# Nanobody mutations against ribosomal protein uL23

The binder covered a surface of large ribosomal subunit protein uL23 from Bacilli made up of the N-terminal helix, the strand following it, the end of a second helix and the C-terminal tail. Charged side chains lay there beside exposed hydrophobic ones. All structures and binding outcomes described here were computed, and none was measured.

Target sequence: MDARDIILRPVITEQTMGDLDDKRYTFEVDVRATKPQIKRAVEEIFDVQVEKINTANVRGKLKRQGRFVGYTKKSKKAIVKLSAASKDIQLFNEN

Starting nanobody: QVQLQESGGGLVQPGGSLRLSCAASGTIEDFFNMGWYRQAPGKERELVASIIGESYIDYAESVEGRFTISRDNVKNTLYLQMNSLKPEDTAMYYCRDNWTDSWGQGTQVTVSS

Here is the predicted structure of the unmutated complex.
């Protein structure tokens, strides 16, 4: 499974912005990705050293479109802790 | 919701160059994991180039060394610089946002002598 299929986007919230001080980064990842796969993908994409990964599955949300009701796609989040010696991940380009 | 619009396609001679652009509109929270794909008549759509974050770039073997993917975060625009074009590069070219699985309508590139 290619890294581009594993690491889908960064998750940026008030909570996750606070985690950056502790070298923790949260990404949405493919639901089929394992912790070793996520670790390799993050290290390859960002050229960093990963110390630890935690994952959590996220249920799809209920959505309405006219008379039809359905759930959005399930997702998986990965909380990636970088080693102290690692450089930081640059998540956004400057304006 | 993300809307993608490709431009820059056209008719060009073998050995020529084109630069494709993909402009994003609507609410763009993240221009993080993007790619260019192409589909020639009678063939499956194939990946041409991808970019993740700032500098993680991958190319299909058939275009490596000739094509360059880039983006301008100020303009929210993805580019594909296509040099040394060959007849086999003739295809409809699509921009994709991998996170939302959103596709543009495509721009035609035709390489003909």
């Amino acid at each position: 499974m290619d890294a581009r299929d594993i690491i889908l986007r960064p998750v940026i919230t008030e909570q996750t912005m606070g985690d950056l001080d502790d070298k923790r980064y949260t990404f949405e990842v493919d639901v089929r990705a394992t912790k070793p796969q996520i670790k390799r993908a993050v290290e390859e994409i960002f050229d960093v050293q990963v110390e630890k990964i935690n994952t959590a599955n996220v249920r799809g949300k209920l959505k309405r479109q006219g008379r039809f009701v359905g759930y959005t796609k399930k997702s998986k989040k990965a909380i990636v802790k970088l080693s102290a010696a690692s450089k930081d991940i640059q998540l956004f380009n400057e304006n | 919701q993300v809307q993608l619009q490709e431009s820059g396609g056209g008719l060009v001679q073998p050995g020529g160059s084109l630069r494709l652009s993909c402009a994003a509109s609507g609410t763009i929270e993240d221009f993080f994991n993007m790619g260019w794909y192409r589909q020639a008549p009678g063939k499956e759509r194939e990946l041409v180039a991808s970019i993740i974050g700032e500098s993680y770039i991958d190319y299909a073997e058939s275009v490596e060394g000739r094509f360059t993917i880039s983006r301008d975060n100020v303009k929210n625009t993805l580019y594909l610089q296509m040099n040394s074009l060959k007849p086999e590069d003739t295809a409809m070219y699509y921009c994709r946002d991998n996170w939302t699985d959103s596709w543009g309508q495509g721009t035609q590139v035709t390489v003909s002598s």

Numbering is sequential along each chain, with no antibody scheme applied. Each mutant changed the nanobody and was compared with the running best, initially the starting design.

## Phenylalanine 32 to glycine, tyrosine 56 to glutamine

Following these mutations, predicted binding was greatly reduced. In CDR1, Phe32 had rested on target Arg9, Pro10 and Phe46. In CDR2, Tyr56 had lain against target Glu44 and Ile45, hydrogen bonding to Glu44. The mutant had no reliable pose, plausibly because two rings were removed together.

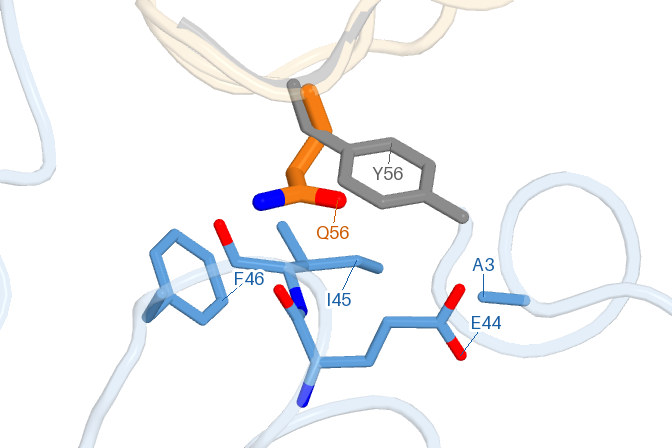
Tyrosine 56 to glutamine, overlaid on the earlier pose near target Glu44 and Ile45, with the old side chain gray, the new orange and target residues blue. Each close-up shows one of several predicted models, with close polar atoms joined by dashes; only those that persist from model to model count as bonds in the text.

## Serine 50 to arginine, glutamate 54 to alanine

The predicted effect of these CDR2 mutations was stronger binding, and the mutant became the running best. Ser50 had only grazed target Arg4, whereas Arg50 packed against it and formed a salt bridge with Asp5. Glu54 had hardly reached the target's tail, but Ala54 settled against Gln90 and Phe92 and made a backbone-to-backbone hydrogen bond with Leu91. The smaller side chain may have let the backbones approach.

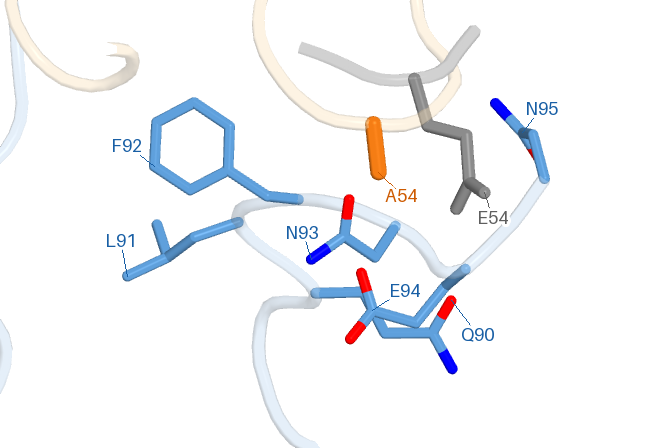
Glutamate 54 to alanine, beside target Gln90, Leu91 and Phe92.

## Threonine 100 to valine

Scoring this CDR3 mutation suggested essentially unchanged binding, and it was not kept. Neither side chain touched the target consistently. Hydrogen bonds from binder Tyr56 to target Arg4 and from binder Asn98 to target Asp5 disappeared at no evident cost.

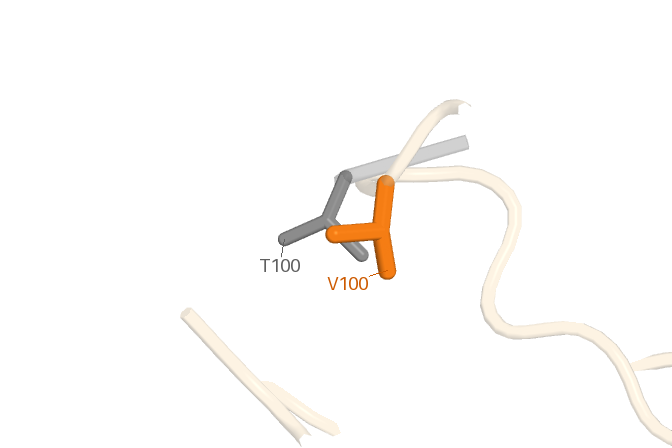
Threonine 100 to valine, with no target residue near enough to draw.

## Tyrosine 56 to methionine

Following this mutation, the modelled complex showed severely impaired binding. Met56 still touched target Arg4 and Ile45 but lacked tyrosine's hydrogen bond to Arg4. Since the previous mutant had tolerated losing that bond, the flat, rigid ring was probably the greater loss.

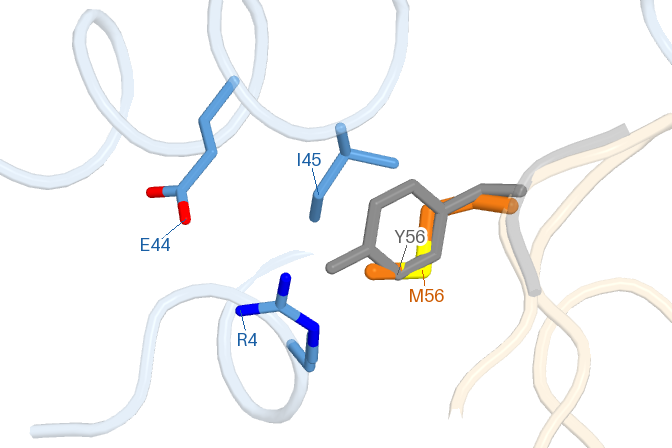
Tyrosine 56 to methionine, near target Arg4 and Ile45.

## Isoleucine 52 to tryptophan, tryptophan 99 to methionine

Following this pair, predicted binding was sharply reduced. Ile52 in CDR2 had nestled against target Arg4 and Ile45, while Trp99 in CDR3 had covered target Leu8, Arg9 and Glu28, hydrogen bonding to the last. No dependable pose emerged. Crowding at 52 or the missing ring at 99 could have been responsible.

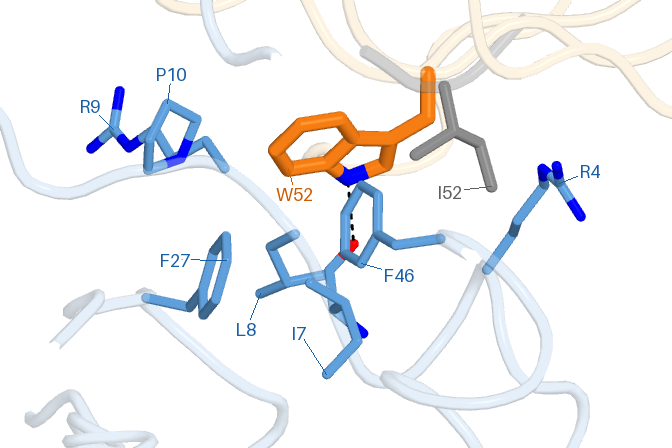
Isoleucine 52 to tryptophan, near target Arg4, Ile7 and Phe46.

## Asparagine 98 to tyrosine

The computed effect of this CDR3 mutation was stronger binding, making it the running best. Asn98 had hydrogen bonded to target Asp5, whereas Tyr98 merely brushed Asp5 and Leu8. Binder Tyr56 also lost its hydrogen bond to target Arg4. The contacts did not explain the gain.

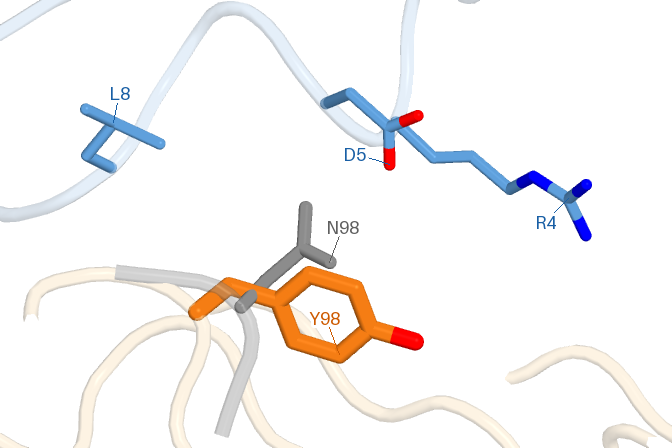
Asparagine 98 to tyrosine, beside target Asp5 and Leu8.

## Aspartate 30 to serine, phenylalanine 32 to tyrosine, glycine 53 to aspartate

Scoring these mutations predicted far poorer binding, with no trustworthy pose. Asp30 had formed a salt bridge with target Arg9, and Gly53 had skimmed target Leu91. Phe32 had sat among target Arg9, Pro10, Phe27, Phe46, Leu91 and Phe92. A hydroxyl or carboxylate might be costly in such hydrophobic surroundings, though no mutation could be singled out.

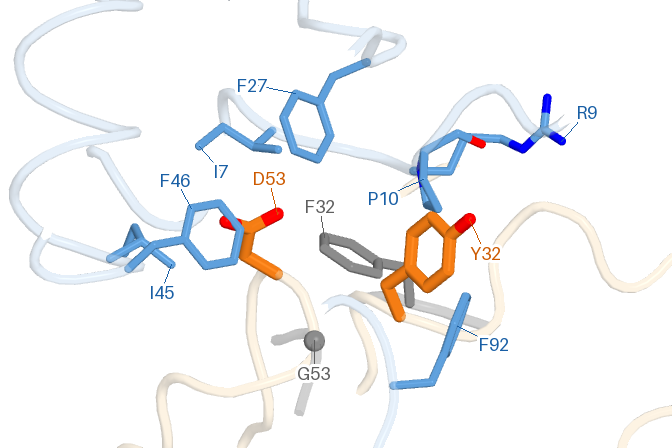
Phenylalanine 32 to tyrosine and glycine 53 to aspartate, overlaid on the earlier pose near target Pro10, Phe46 and Phe92.

## Isoleucine 52 to arginine

Following this mutation, the complex was predicted to bind far more weakly. Ile52 had packed against target Arg4 and Ile45, and with arginine the nanobody could not be placed reliably. Together with the tryptophan mutant, this suggested a snug site unsuited to large side chains, with charge repulsion perhaps adding to the penalty here.

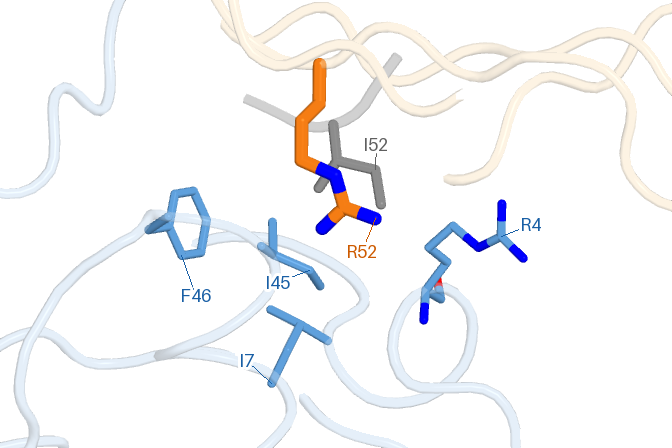
Isoleucine 52 to arginine, near target Arg4 and Ile45.

## Tyrosine 56 to asparagine

Following this mutation, computed binding was greatly reduced. Asn56 still touched target Ile45 and gained a hydrogen bond to its backbone, but gave up tyrosine's packing on Arg4. As with methionine, nothing appeared to make up for the ring.

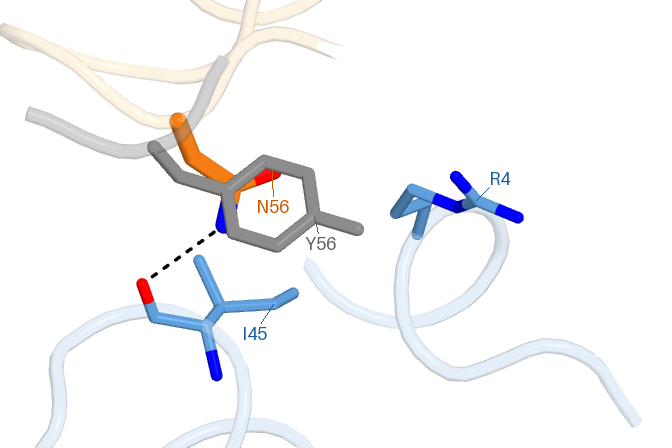
Tyrosine 56 to asparagine, beside target Arg4 and Ile45.

## Aspartate 30 to glycine, tryptophan 99 to tyrosine, threonine 100 to serine

The predicted effect of these mutations was stronger binding, and all three entered the running best. Gly30 gave up the salt bridge with target Arg9. Tyr99 kept tryptophan's packing on target Leu8, Arg9 and Glu28 but not Ser75, and position 100 still made no lasting contact. These losses left the gain unexplained, and it could not be assigned to one mutation.

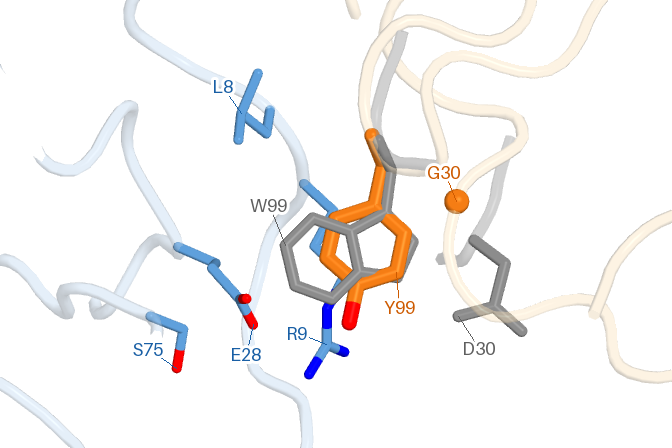
Tryptophan 99 to tyrosine and aspartate 30 to glycine, near target Leu8, Arg9 and Glu28.

## Aspartate 58 to asparagine, tyrosine 98 to tryptophan, tyrosine 99 to serine

Scoring these mutations predicted much poorer binding. Neutral Asn58 in CDR2 lost the salt bridge with target Arg4, and little Ser99 no longer reached target Glu28. Trp98 gained packing and a hydrogen bond with target Asp5, so the losses may simply have outweighed it.

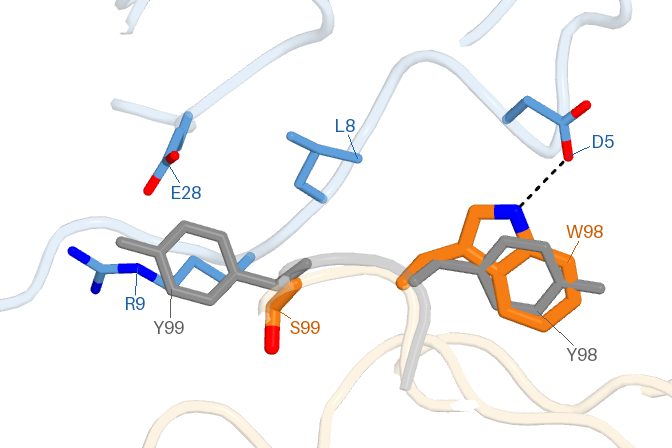
Tyrosine 99 to serine and tyrosine 98 to tryptophan, near target Asp5, Leu8, Arg9 and Glu28.

## Glycine 53 to glutamate

Following this mutation, the modelled complex showed heavily impaired binding. Glu53 pressed on target Leu91, which glycine had only skimmed. Binder Phe32 lost target Leu91 and Phe92, and binder Ala54 lost target Gln90, suggesting that the added side chain pushed the tail away.

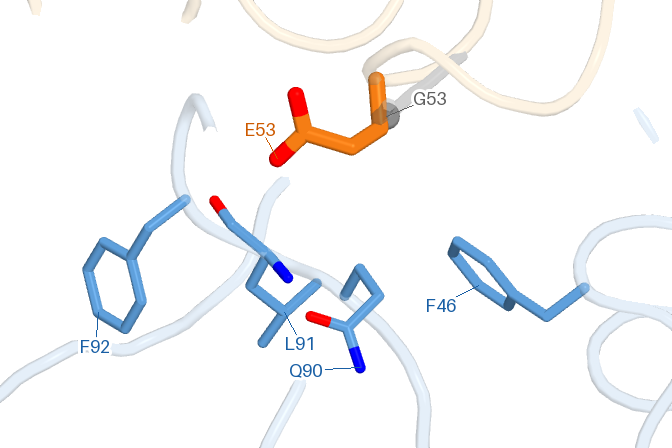
Glycine 53 to glutamate, near target Phe46, Leu91 and Phe92.

## Glycine 30 to aspartate, alanine 54 to glutamate, tyrosine 98 to asparagine

Following these reversions, predicted binding was greatly reduced. Positions 30 and 98 made only glancing contacts before and after. Glu54 kept target Gln90 but lost alanine's packing on Phe92 and Asn93 and the backbone bond with Leu91. That made it a plausible, though unproven, cause.

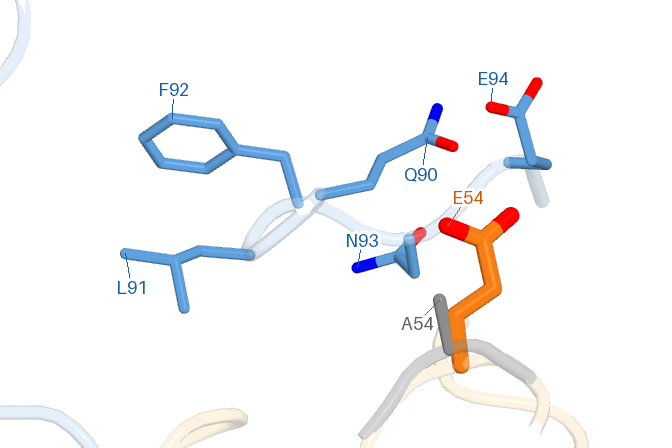
Alanine 54 to glutamate, beside target Gln90, Leu91, Phe92 and Asn93.

## Asparagine 33 to tyrosine, alanine 54 to valine

The expected effect of this pair was much weaker binding. Asn33 in CDR1 had hydrogen bonded to the backbone of target Arg4 and Ile7, and Tyr33 kept only the Arg4 bond while packing on that residue. Val54 lost the backbone bond with target Leu91, and binder Phe32 parted from the tail. Extra bulk at either position may have spoiled the fit.

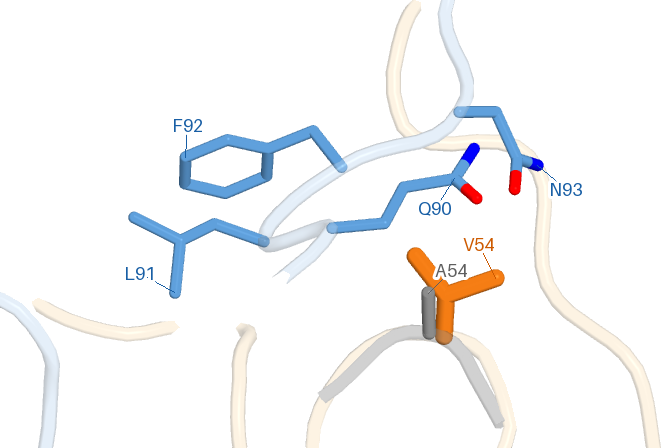
Alanine 54 to valine, beside target Gln90, Leu91 and Phe92.

## Arginine 50 to serine

Scoring this reversion predicted far poorer binding. Ser50 hydrogen bonded to target Arg4 but lost arginine's packing there and its salt bridge with Asp5. Arginine's reach and charge thus seemed worth having, despite the nearby positive charge of target Arg4.

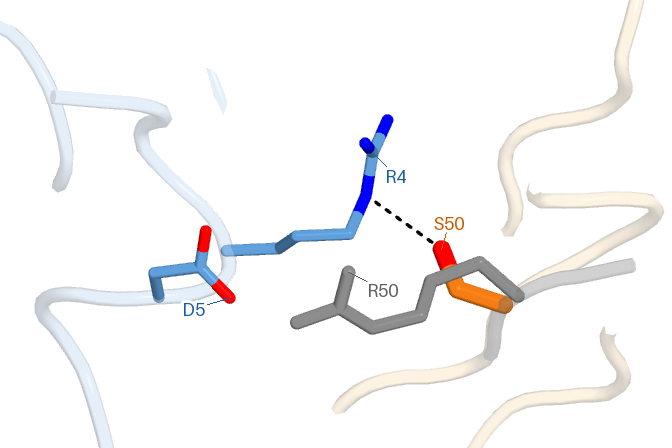
Arginine 50 to serine, beside target Arg4 and Asp5.

## Tyrosine 98 to arginine

Following this mutation, the modelled complex showed roughly unchanged binding, and tyrosine stayed. Where Tyr98 had made little contact, Arg98 formed salt bridges with target Asp5 and Asp30 and packed on Leu8. It also approached target Arg32, and binder Asp58 lost its salt bridge with target Arg4, so gains and losses may have cancelled.

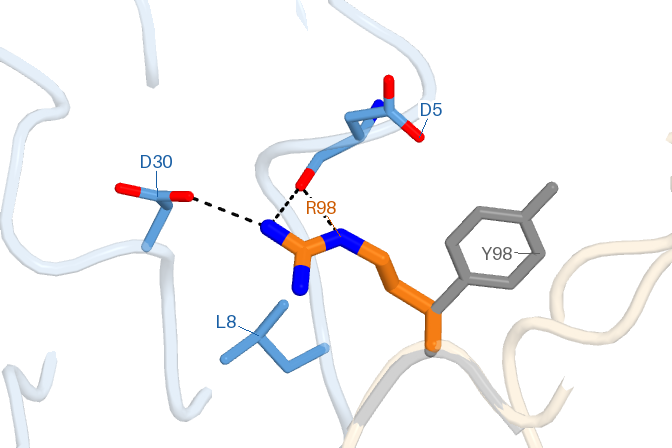
Tyrosine 98 to arginine, near target Asp5, Leu8 and Asp30.

## Glycine 53 to leucine

Following this mutation, predicted binding was sharply reduced. Leu53 added packing on target Phe46 and Leu91, but binder Phe32 and Ala54 lost the same tail contacts as with glutamate. Since a hydrophobic and a charged side chain behaved alike, lack of room was the likelier cause.

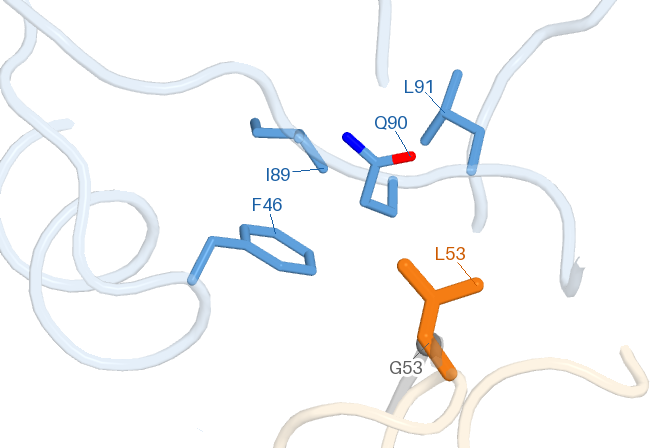
Glycine 53 to leucine, near target Phe46 and Leu91.

## The final design and the target's preferences

The best design carried Gly30, Arg50, Ala54, Tyr98, Tyr99 and Ser100. It had a confidently modelled interface and far better predicted binding than the start.

Final nanobody: QVQLQESGGGLVQPGGSLRLSCAASGTIEGFFNMGWYRQAPGKERELVARIIGASYIDYAESVEGRFTISRDNVKNTLYLQMNSLKPEDTAMYYCRDYYSDSWGQGTQVTVSS

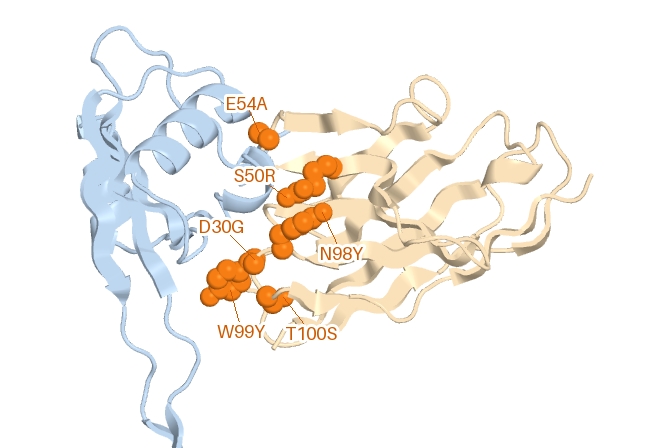
The final complex, with the target pale blue, the binder pale orange and side chains differing from the start as orange spheres.

Around target Arg4, Asp5 and Ile45, the predictions favored a long, positive arginine at binder position 50, a compact hydrophobic isoleucine at 52 and an aromatic tyrosine at 56. Against the target's tail they favored minimal side chains, glycine at 53 and alanine at 54, apparently leaving room for the backbone bond with Leu91. At 98 they preferred tyrosine to asparagine, with arginine about equal to tyrosine.

Other contacts were never tested alone. Binder Phe32 joined target Pro10 and Phe46 to Leu91 and Phe92, binder Asn33 held the target's backbone, binder Asp58 paired with target Arg4, and an aromatic at 99 covered target Leu8, Arg9 and Glu28. Positions 30 and 100 needed little contact.

The predictions argued against bulk at 52 to 54, removing the ring at 56 and shortening Arg50 to serine. Added contacts tended not to help when they displaced existing ones.